Side-chain replacements in an antibody Fv against a DUF4258 domain-containing protein from Planctomycetota

Target sequence: MIDATIIWDLEDDPEGNVQHLAEHGITVEEAEEVLRDPRSRTGRSRRTGRPQVFGSTSTGKFITVIWEEVLDDPRTIYPVTAYEVPPPQGRKR

Starting Fv, numbered sequentially along each chain: VH: QVQLVQSGAEVKKPGASVKVSCKGSGYISRFAEFHWVRQAPGQRLEWIGEIRMHNGATRYNQKFKGRVTLTVDISASTAYMELSSLRSEDTAVYYCARYSPRDHGQMIWGQGTLVTVSS VL: DVVMTQSPLSLPVTPGEPASISCRSSQSVLDNSGINYLNWYLQKPGQSPQLLIYGASNRFSGVPDRFSGSGSGTDFTLKISRVEAEDVGVYYCMQLLELPFTFGQGTKVEIK

Backbone model:
């Protein structure tokens, strides 16, 4: 579970993270669901070293969310991207 | 429509330093990364390092660690690469490239800067 | 370092014919998210490299659909279904998973 303030840009901002996730078919609600779920698996992207989480959405997707840490106190994060990925051990939900 | 414009060609003597600038135009996310790559005559493209726009965090190719310094000026949307203790084998075209963490591996390159090291 | 090996290194083609370029990595570039961190670039004469394909198979915006990428893990292919005169130049693969990021030797495509 990610215990942080999450920054979302305005829904209609064409350069914002809400629109970017929508281009991948991921809603703010789906991303927050995975970020807040204590069952979600946290880690780091090998390529960038950015924090990353994997988890299932109630809408039937298995996704990853990648973010930047922008403030330490209060802990504040900015989701930079999210996308659907293959589930662990095949096609589990 | 992001364009990267680099500073002009440089001629340097061995032992000197060079600083190449790379200015982004258009929208640049504050979470963008600037990468530096060089191409010496007849050689492979060689990755030098990266710097993150929003916090100045760097990762370097170990080959260049100790001789290269990457910096950013966030307000000017400009990245810099400084290479010190120049040798003749550092003669190359130096490219900056912008990577966005939003786009899996998409990198947009500047026009390149020729650095010539000769005595 | 991850070694990227392209073949062929020189590829003379007749306009209108297909072309195929192989890239092999010494380690898998498939990450645990299921993404292949492999790009293809074209460097036209006198220009900087231009992105063609990212993530092994995704065409960058504005790249003609005659370009396609395929492969996973360690073996990748760039195909040009019908080569045009403007496609001449040096093609590079690049891995972006493991530091330092590394490039193939390049494949020079030219009209014969």
């Amino acid at each position: 579970m990610i215990d942080a303030t999450i920054i979302w840009d305005l829904e209609d901002d064409p350069e914002g993270n809400v629109q970017h996730l929508a281009e991948h078919g991921i809603t703010v609600e789906e991303a927050e669901e995975v970020l807040r779920d204590p069952r979600s698996r946290t880690g780091r992207s090998r390529r960038t070293g950015r924090p990353q989480v994997f988890g299932s959405t109630s809408t039937g997707k298995f996704i990853t969310v990648i973010w930047e840490e922008v403030l330490d106190d209060p802990r504040t994060i900015y989701p930079v991207t999210a996308y659907e990925v293959p589930p662990p051990q095949g096609r589990k939900r | 429509q992001v364009q990267l414009v680099q500073s002009g060609a440089e001629v340097k003597k061995p032992g000197a330093s060079v600083k190449v600038s790379c200015k982004g135009s258009g929208y640049i996310s504050r979470f963008a990364e600037f990468h530096w790559v060089r191409q010496a005559p007849g050689q492979r493209l060689e990755w030098i390092g990266e710097i993150r726009m929003h916090n100045g965090a760097t990762r370097y190719n170990q080959k260049f660690k100790g001789r290269v310094t990457l910096t950013v000026d966030i307000s000017a949307s400009t990245a810099y690469m400084e290479l010190s203790s120049l040798r003749s084998e550092d003669t190359a075209v130096y490219y900056c490239a912008r990577y966005s963490p939003r786009d899996h591996g998409q990198m947009i390159w500047g026009q390149g800067t020729l650095v010539t090291v000769s005595s | 370092d991850v070694v990227m090996t392209q073949s062929p290194l020189s590829l003379p083609v007749t306009p209108g014919e297909p072309a195929s370029i192989s890239c092999r990595s010494s380690q898998s570039v498939l990450d645990n998210s299921g993404i292949n961190y492999l790009n293809w670039y074209l460097q036209k004469p006198g220009q900087s490299p231009q992105l063609l394909i990212y993530g092994a198979s995704n065409r960058f915006s504005g790249v003609p659909d005659r370009f396609s990428g395929s492969g996973s893990g360690t073996d990748f292919t760039l195909k040009i279904s019908r080569v045009e005169a403007e496609d001449v130049g040096v093609y590079y693969c690049m891995q972006l998973l493991e530091l330092p990021f590394t490039f193939g030797q390049g494949t020079k495509v030219e009209i014969k």

All structures and changes in binding described here are computed predictions, not measurements.

1. Problem: What does heavy-chain R30Q do to the starting design, the first parent? Solution: Predicted binding is weaker, so the parent stays. The arginine only grazes target Y78, yet the glutamine mutant cannot be placed reliably on the target. So slight a contact does not explain the loss.

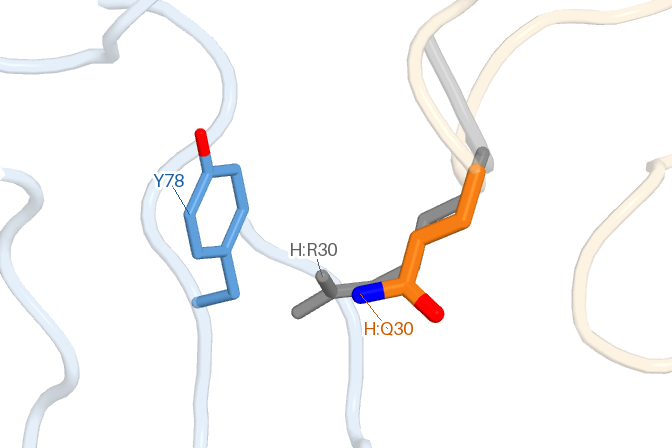
Heavy-chain R30Q beside target Y78, with the old side chain gray, the new one orange and the target blue. Dashes in these pictures mark polar contacts in a single prediction; the text goes by what most predictions agree on, which may be fewer bonds.

2. Problem: How do heavy-chain Y27N and F31G fare together? Solution: The pair is predicted to be damaging and is dropped. In the parent, Y27 rests against target E15, while F31 lies on target E68, V70, Y78 and V80 and hydrogen-bonds through its backbone to target R50. The mutant's binding position is uncertain. Glycine probably leaves that broad patch uncovered, though either lost ring could matter.

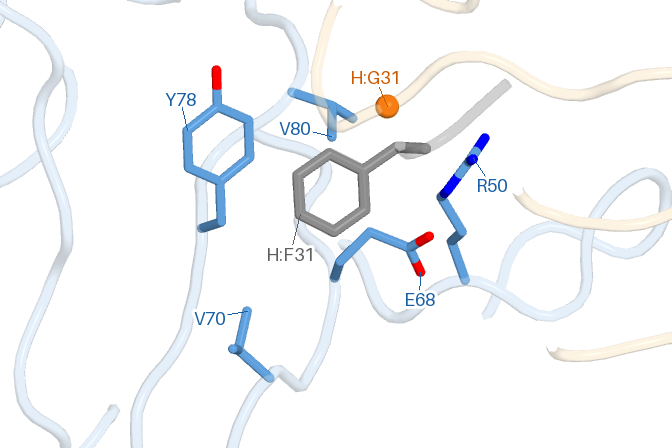
Heavy-chain F31G with target R50, E68, V70, Y78 and V80.

3. Problem: What follows from light-chain I35L? Solution: It is expected to reduce affinity and is not kept. Isoleucine sits against target Y83, and the leucine mutant gives no dependable complex. The two side chains are equal in size, so the position of the branch may matter here.

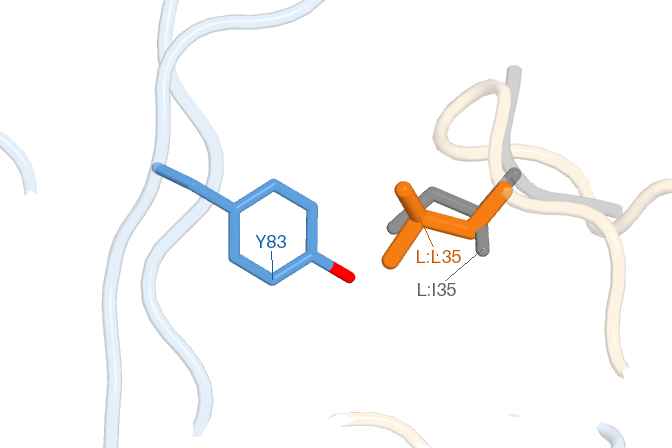
Light-chain I35L next to target Y83.

4. Problem: What happens with heavy-chain R59L and D103R plus light-chain F101D? Solution: This mutant is expected to be a weaker binder and is set aside. In the parent, heavy-chain R59 hydrogen-bonds to the backbone of target R47 and touches target T48, light-chain F101 leans on R47, and heavy-chain D103 has no lasting contact. The mutant has no trustworthy placement, perhaps because two supports for one target loop change at once.

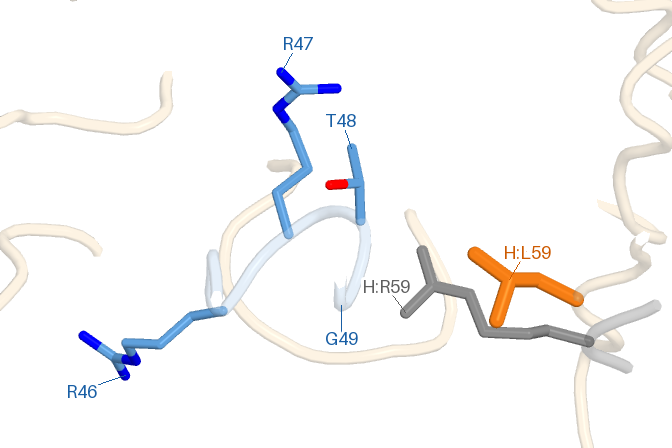
Heavy-chain R59L, laid onto the parent's pose, with target R46 through G49.

5. Problem: How does binding respond to light-chain L30H, Y37Q and L97Y? Solution: They are predicted to be tolerated, with no gain to displace the parent. Position 30 stays out of contact, Q37 gives up the ring's contact with target R47, and Y97 adds a hydrogen bond while still touching target R46. Gains and losses may cancel.

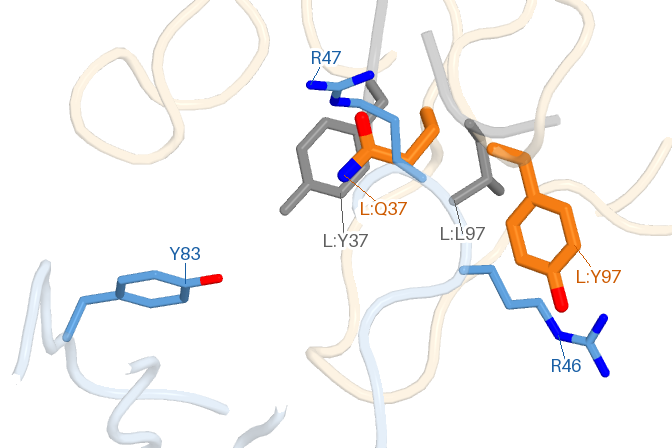
Light-chain L97Y and Y37Q with target R46, R47 and Y83.

6. Problem: What comes of heavy-chain R102V with light-chain D31T and L97E? Solution: Predicted binding is weaker, and the parent stands. Heavy-chain R102 hydrogen-bonds to target Y78 and the backbone of target E15, and lies against target H20. Light-chain L97 touches target R46, while light-chain D31 has no stable partner. Valine lacks arginine's reach and donor groups, a plausible cause, but the mutant complex is too uncertain to check.

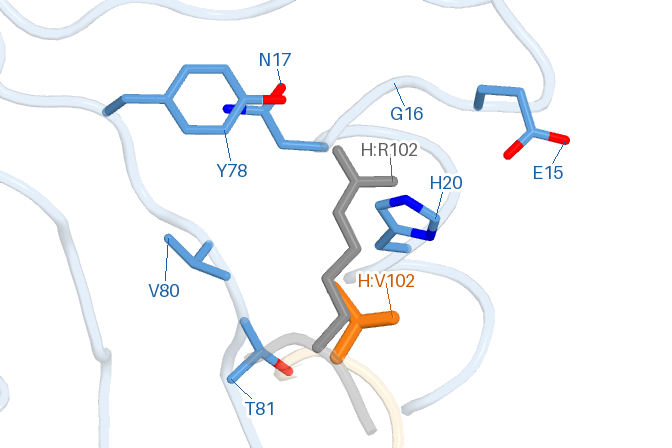
Heavy-chain R102V among target residues including E15, H20 and Y78.

7. Problem: What is the effect of heavy-chain E33Y and D103H? Solution: They are expected to reduce affinity and are discarded. E33 forms a salt bridge with target R50, whereas D103 holds nothing steadily. No convincing complex emerges, and removing the charge opposite R50 seems the likelier reason.

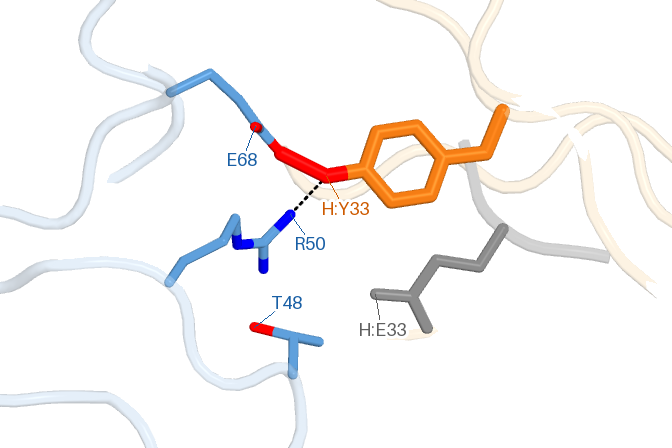
Heavy-chain E33Y with target T48, R50 and E68.

8. Problem: How does heavy-chain P101E compare with the parent? Solution: It is predicted to be advantageous and becomes the new parent. Proline simply rests on target R50 and V80. Glutamate forms a salt bridge with R50, hydrogen-bonds to target S45 and T48, and fits against target T48 and I66. A carboxylate appears well suited to this cluster of hydroxyl groups and positive charge, and as the sole replacement it earns the credit.

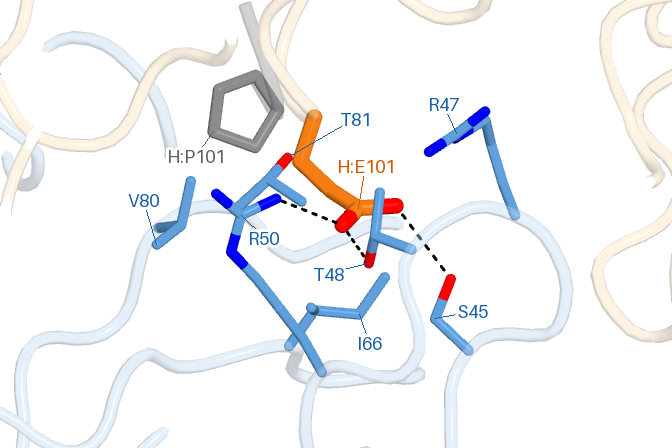
Heavy-chain P101E among target residues including S45, T48, R50 and I66.

9. Problem: What do heavy-chain Y27H and H54R do alongside light-chain L97D? Solution: Predicted binding is stronger, and all three pass into the parent. Heavy-chain H27 still touches target E15. Heavy-chain R54 turns a hydrogen bond with target E68 into a salt bridge and reaches target V70 and the E69 backbone. Light-chain D97 trades nonpolar contact for salt bridges with target R46 and R47, although light-chain E98 and heavy-chain E50 lose theirs. Charge matching probably helps, but no replacement is isolated.

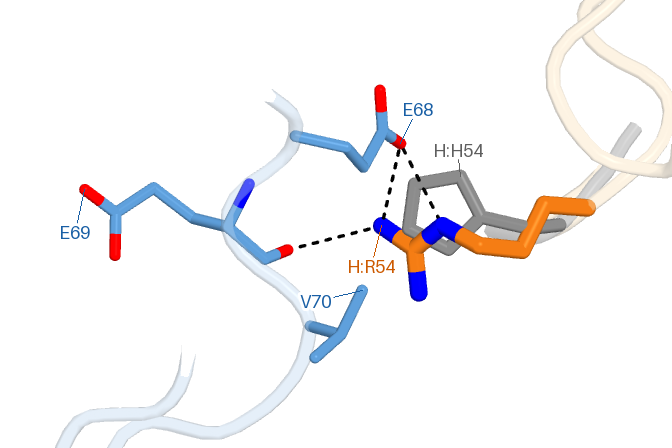
Heavy-chain H54R with target E68, E69 and V70.

10. Problem: Where do heavy-chain R52K and light-chain D97L lead? Solution: The mutant is expected to be a much weaker binder and is rejected. Lysine loses the arginine's hydrogen bond to the target T48 backbone and its salt bridge with target E68, yet remains near the like charge of target R50. Leucine surrenders the salt bridges with target R46 and R47. Both losses may contribute.

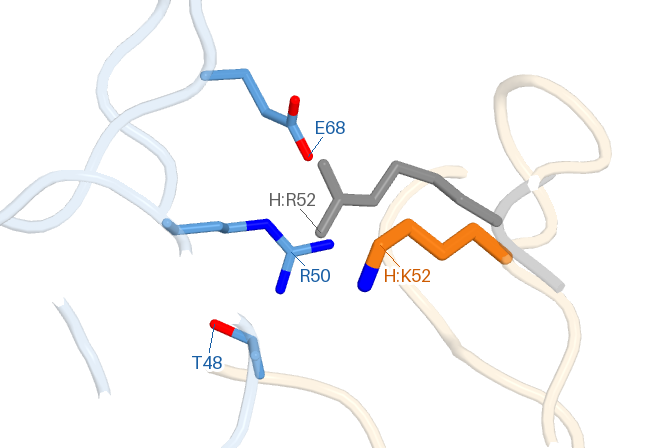
Heavy-chain R52K with target T48, R50 and E68.

11. Problem: What about heavy-chain F31W and R52H with light-chain D31E? Solution: The set is predicted to be damaging, leaving the parent unchanged. Heavy-chain W31 retains the phenylalanine's partners, and light-chain E31 retains the salt bridge that D31 now makes with target R47. Heavy-chain H52 still bonds to the target T48 backbone but does not pair with target E68. That loss may be responsible, as may light-chain S33 letting go of target Q52 and Y83.

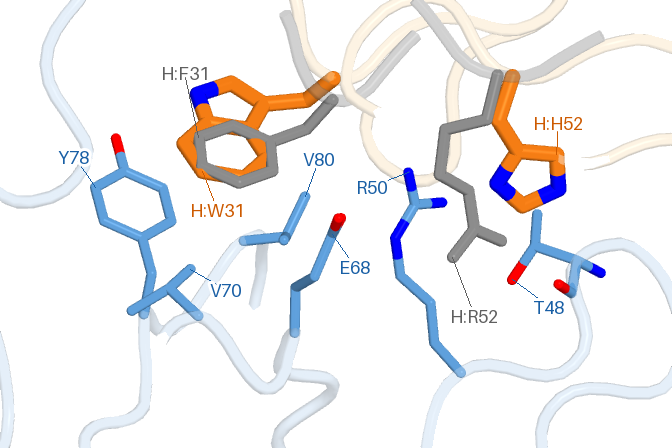
Heavy-chain F31W and R52H with target T48, R50, E68, V70, Y78 and V80.

12. Problem: How do heavy-chain H27T, R52Y and R102H perform? Solution: Predicted binding is far weaker, and none is retained. In the parent, H27 touches target E15, R52 links target T48 and E68, and R102 hydrogen-bonds to target Y78 and the backbones of target E15 and V80. The mutant cannot be positioned with confidence. Its rings probably cannot reproduce the arginines' spread of polar contacts.

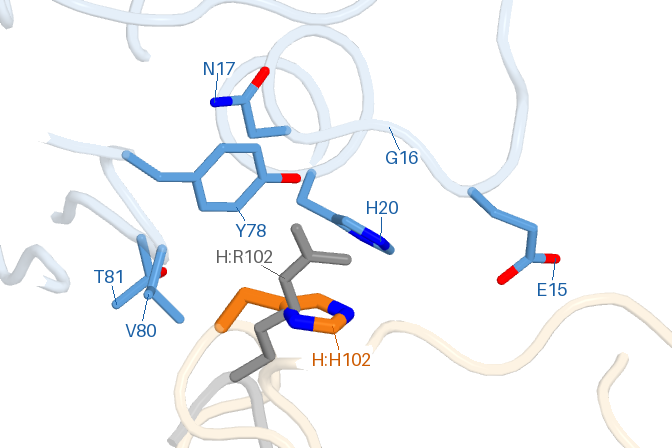
Heavy-chain R102H among target residues including E15, H20, Y78 and V80.

13. Problem: What results from heavy-chain E33S and R52S with light-chain S33R? Solution: They are expected to reduce affinity sharply and are abandoned. The serines remove the charges that pair with target R50 and E68. On the light chain, a small residue bonded to target Q52 and Y83 becomes bulky and positive near target R47. Any of these could hurt, and there is no reliable mutant complex to distinguish them.

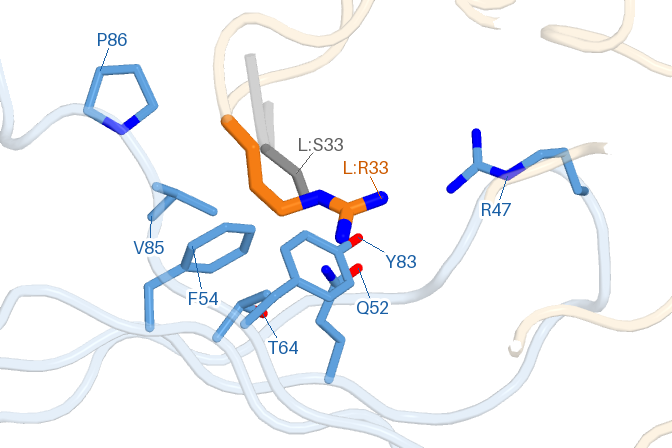
Light-chain S33R, laid onto the parent's pose, with target residues including R47, Q52 and Y83.

14. Problem: What changes with heavy-chain R54Y, Y99L and E101P? Solution: The combination is predicted to be severely damaging, so the parent remains. Y54 offers target E68 a hydrogen bond in place of a salt bridge. L99 touches target R47 without the former hydrogen bond. P101 forfeits the bonds to target S45 and T48 and the salt bridges with target R47 and R50. This agrees with mutant 8, although all three replacements may share the cost.

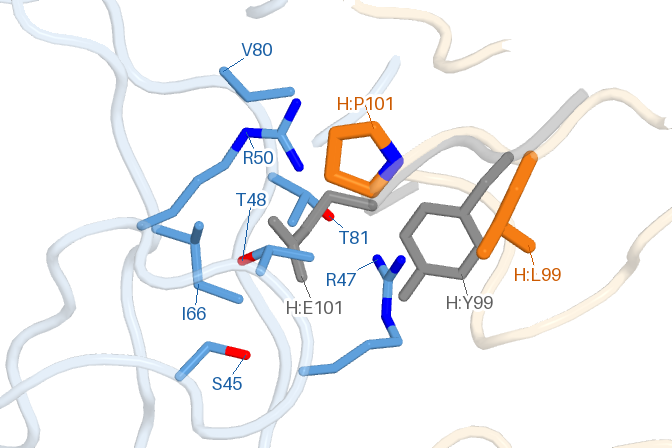
Heavy-chain E101P and Y99L with target residues including S45, R47, T48 and R50.

15. Problem: How does heavy-chain R59L fare with light-chain S28Q? Solution: Predicted binding is much weaker, and the pair is dropped. Light-chain position 28 has no regular target contact either way. Leucine loses the arginine's hydrogen bond to the target R47 backbone and its contact with target T48. That makes R59L, also present in mutant 4, the probable cause.

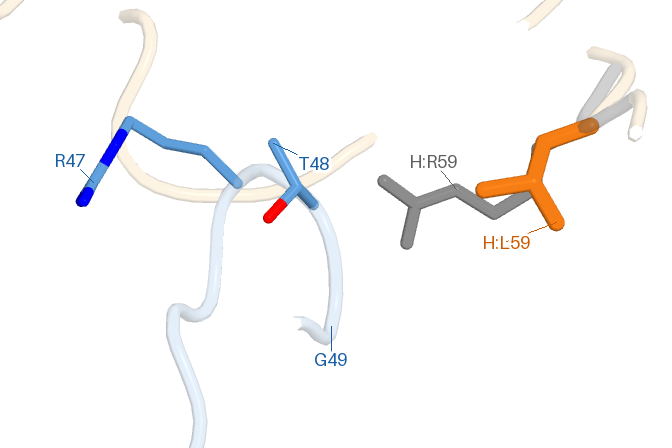
Heavy-chain R59L beside target R47, T48 and G49.

16. Problem: What do heavy-chain F31R and E50Y bring? Solution: Predicted binding is about the same, and the parent is retained. R31 keeps the backbone bond to target R50 and exchanges contact with target V70 and V80 for a salt bridge with target E68. E50 only brushes target R47, whereas Y50 bonds to the target T48 backbone. Meanwhile, heavy-chain R59 loses its hold on that loop, so the exchanges may balance.

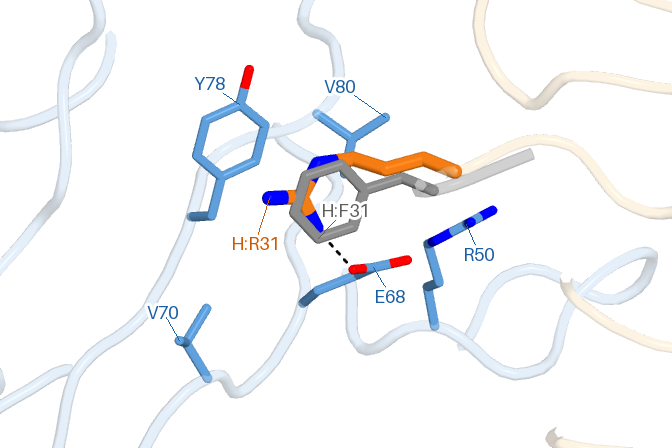
Heavy-chain F31R with target R50, E68, V70, Y78 and V80.

17. Problem: What is the outcome of heavy-chain H104P with light-chain Y37F? Solution: The pair is expected to enhance affinity and joins the parent. Proline touches target Y83 and phenylalanine touches target R47, just as their predecessors do. Nearby, light-chain L96 gains a backbone hydrogen bond to R47, while heavy-chain E101 loses its salt bridge to that arginine. The contacts do not clearly explain the gain, though proline may stiffen its loop.

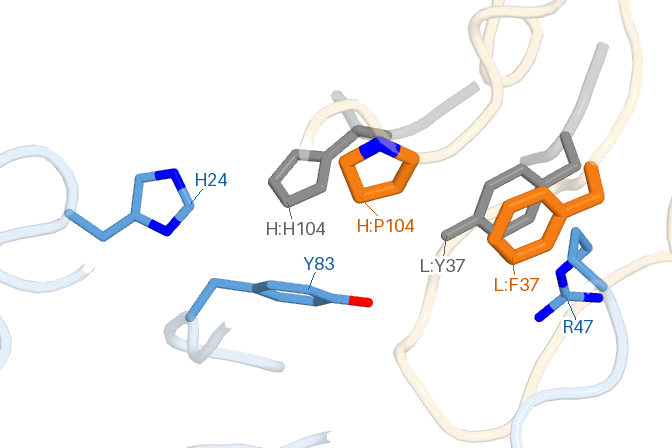
Light-chain Y37F and heavy-chain H104P with target H24, R47 and Y83.

18. Problem: What does heavy-chain R52K do by itself? Solution: This mutant is expected to be a weaker binder, so arginine stays. R52 bonds to the target T48 backbone and pairs with target E68, while lysine finds no lasting partner. Heavy-chain F31 and E33 also lose their bonds to target R50. Since charge is conserved, arginine's flat, branched guanidinium group is probably what matters.

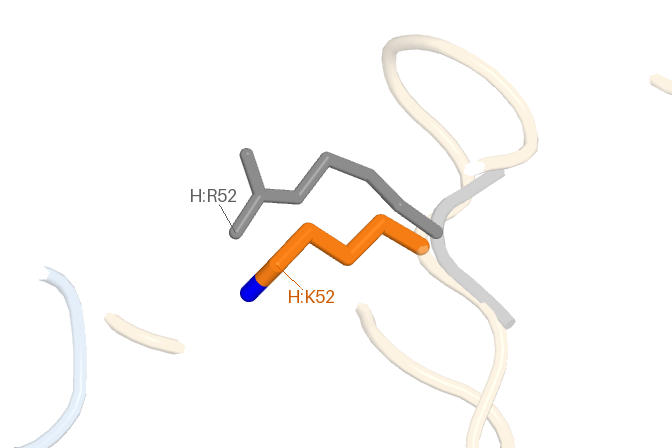
Heavy-chain R52K, with the parent laid onto the mutant's pose and no target residue near enough to draw.

The best design is mutant 17, whose predicted binding is far stronger than that of the starting Fv. It carries heavy-chain Y27H, H54R, P101E and H104P with light-chain Y37F and L97D, and its interface is modelled with confidence.

Final Fv: VH: QVQLVQSGAEVKKPGASVKVSCKGSGHISRFAEFHWVRQAPGQRLEWIGEIRMRNGATRYNQKFKGRVTLTVDISASTAYMELSSLRSEDTAVYYCARYSERDPGQMIWGQGTLVTVSS VL: DVVMTQSPLSLPVTPGEPASISCRSSQSVLDNSGINFLNWYLQKPGQSPQLLIYGASNRFSGVPDRFSGSGSGTDFTLKISRVEAEDVGVYYCMQLDELPFTFGQGTKVEIK

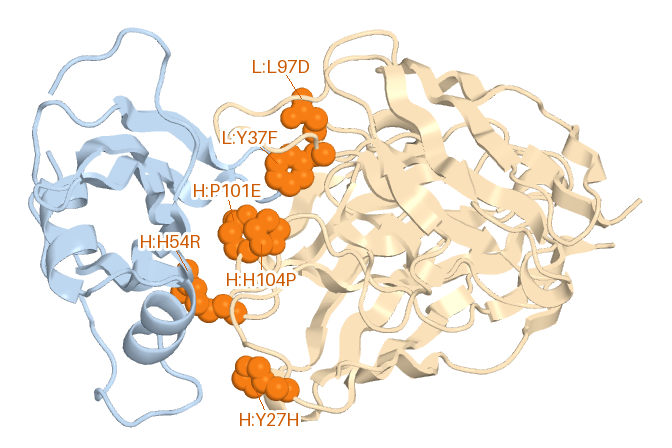
The final complex, with the target pale blue, the binder pale orange and side chains that differ from the start as orange spheres.

The predictions favor a binder that surrounds target R46, R47 and R50 with acidic side chains. Heavy-chain E33 and E101 meet R50, while light-chain D31, D97 and E98 serve the other two. The evidence is clearest for heavy-chain E101, which also accepts hydrogen bonds from target S45 and T48.

They also favor heavy-chain arginines where the target offers an acid or exposed backbone: R52 and R54 at target E68, R59 at target R47, and R102 at target E15 and V80. Nonpolar contacts complete the interface, with light-chain F37 and F101 along target R47, and light-chain I35 and heavy-chain P104 on target Y83. Heavy-chain position 31 seems to need a large side chain over target E68 and Y78, though not necessarily a ring.

The predictions argue against removing these charge pairs or shortening the arginines, though most such replacements are seen only in combination. They also advise against assuming that a similar side chain will do, since heavy-chain R52K and light-chain I35L each weaken predicted binding on their own.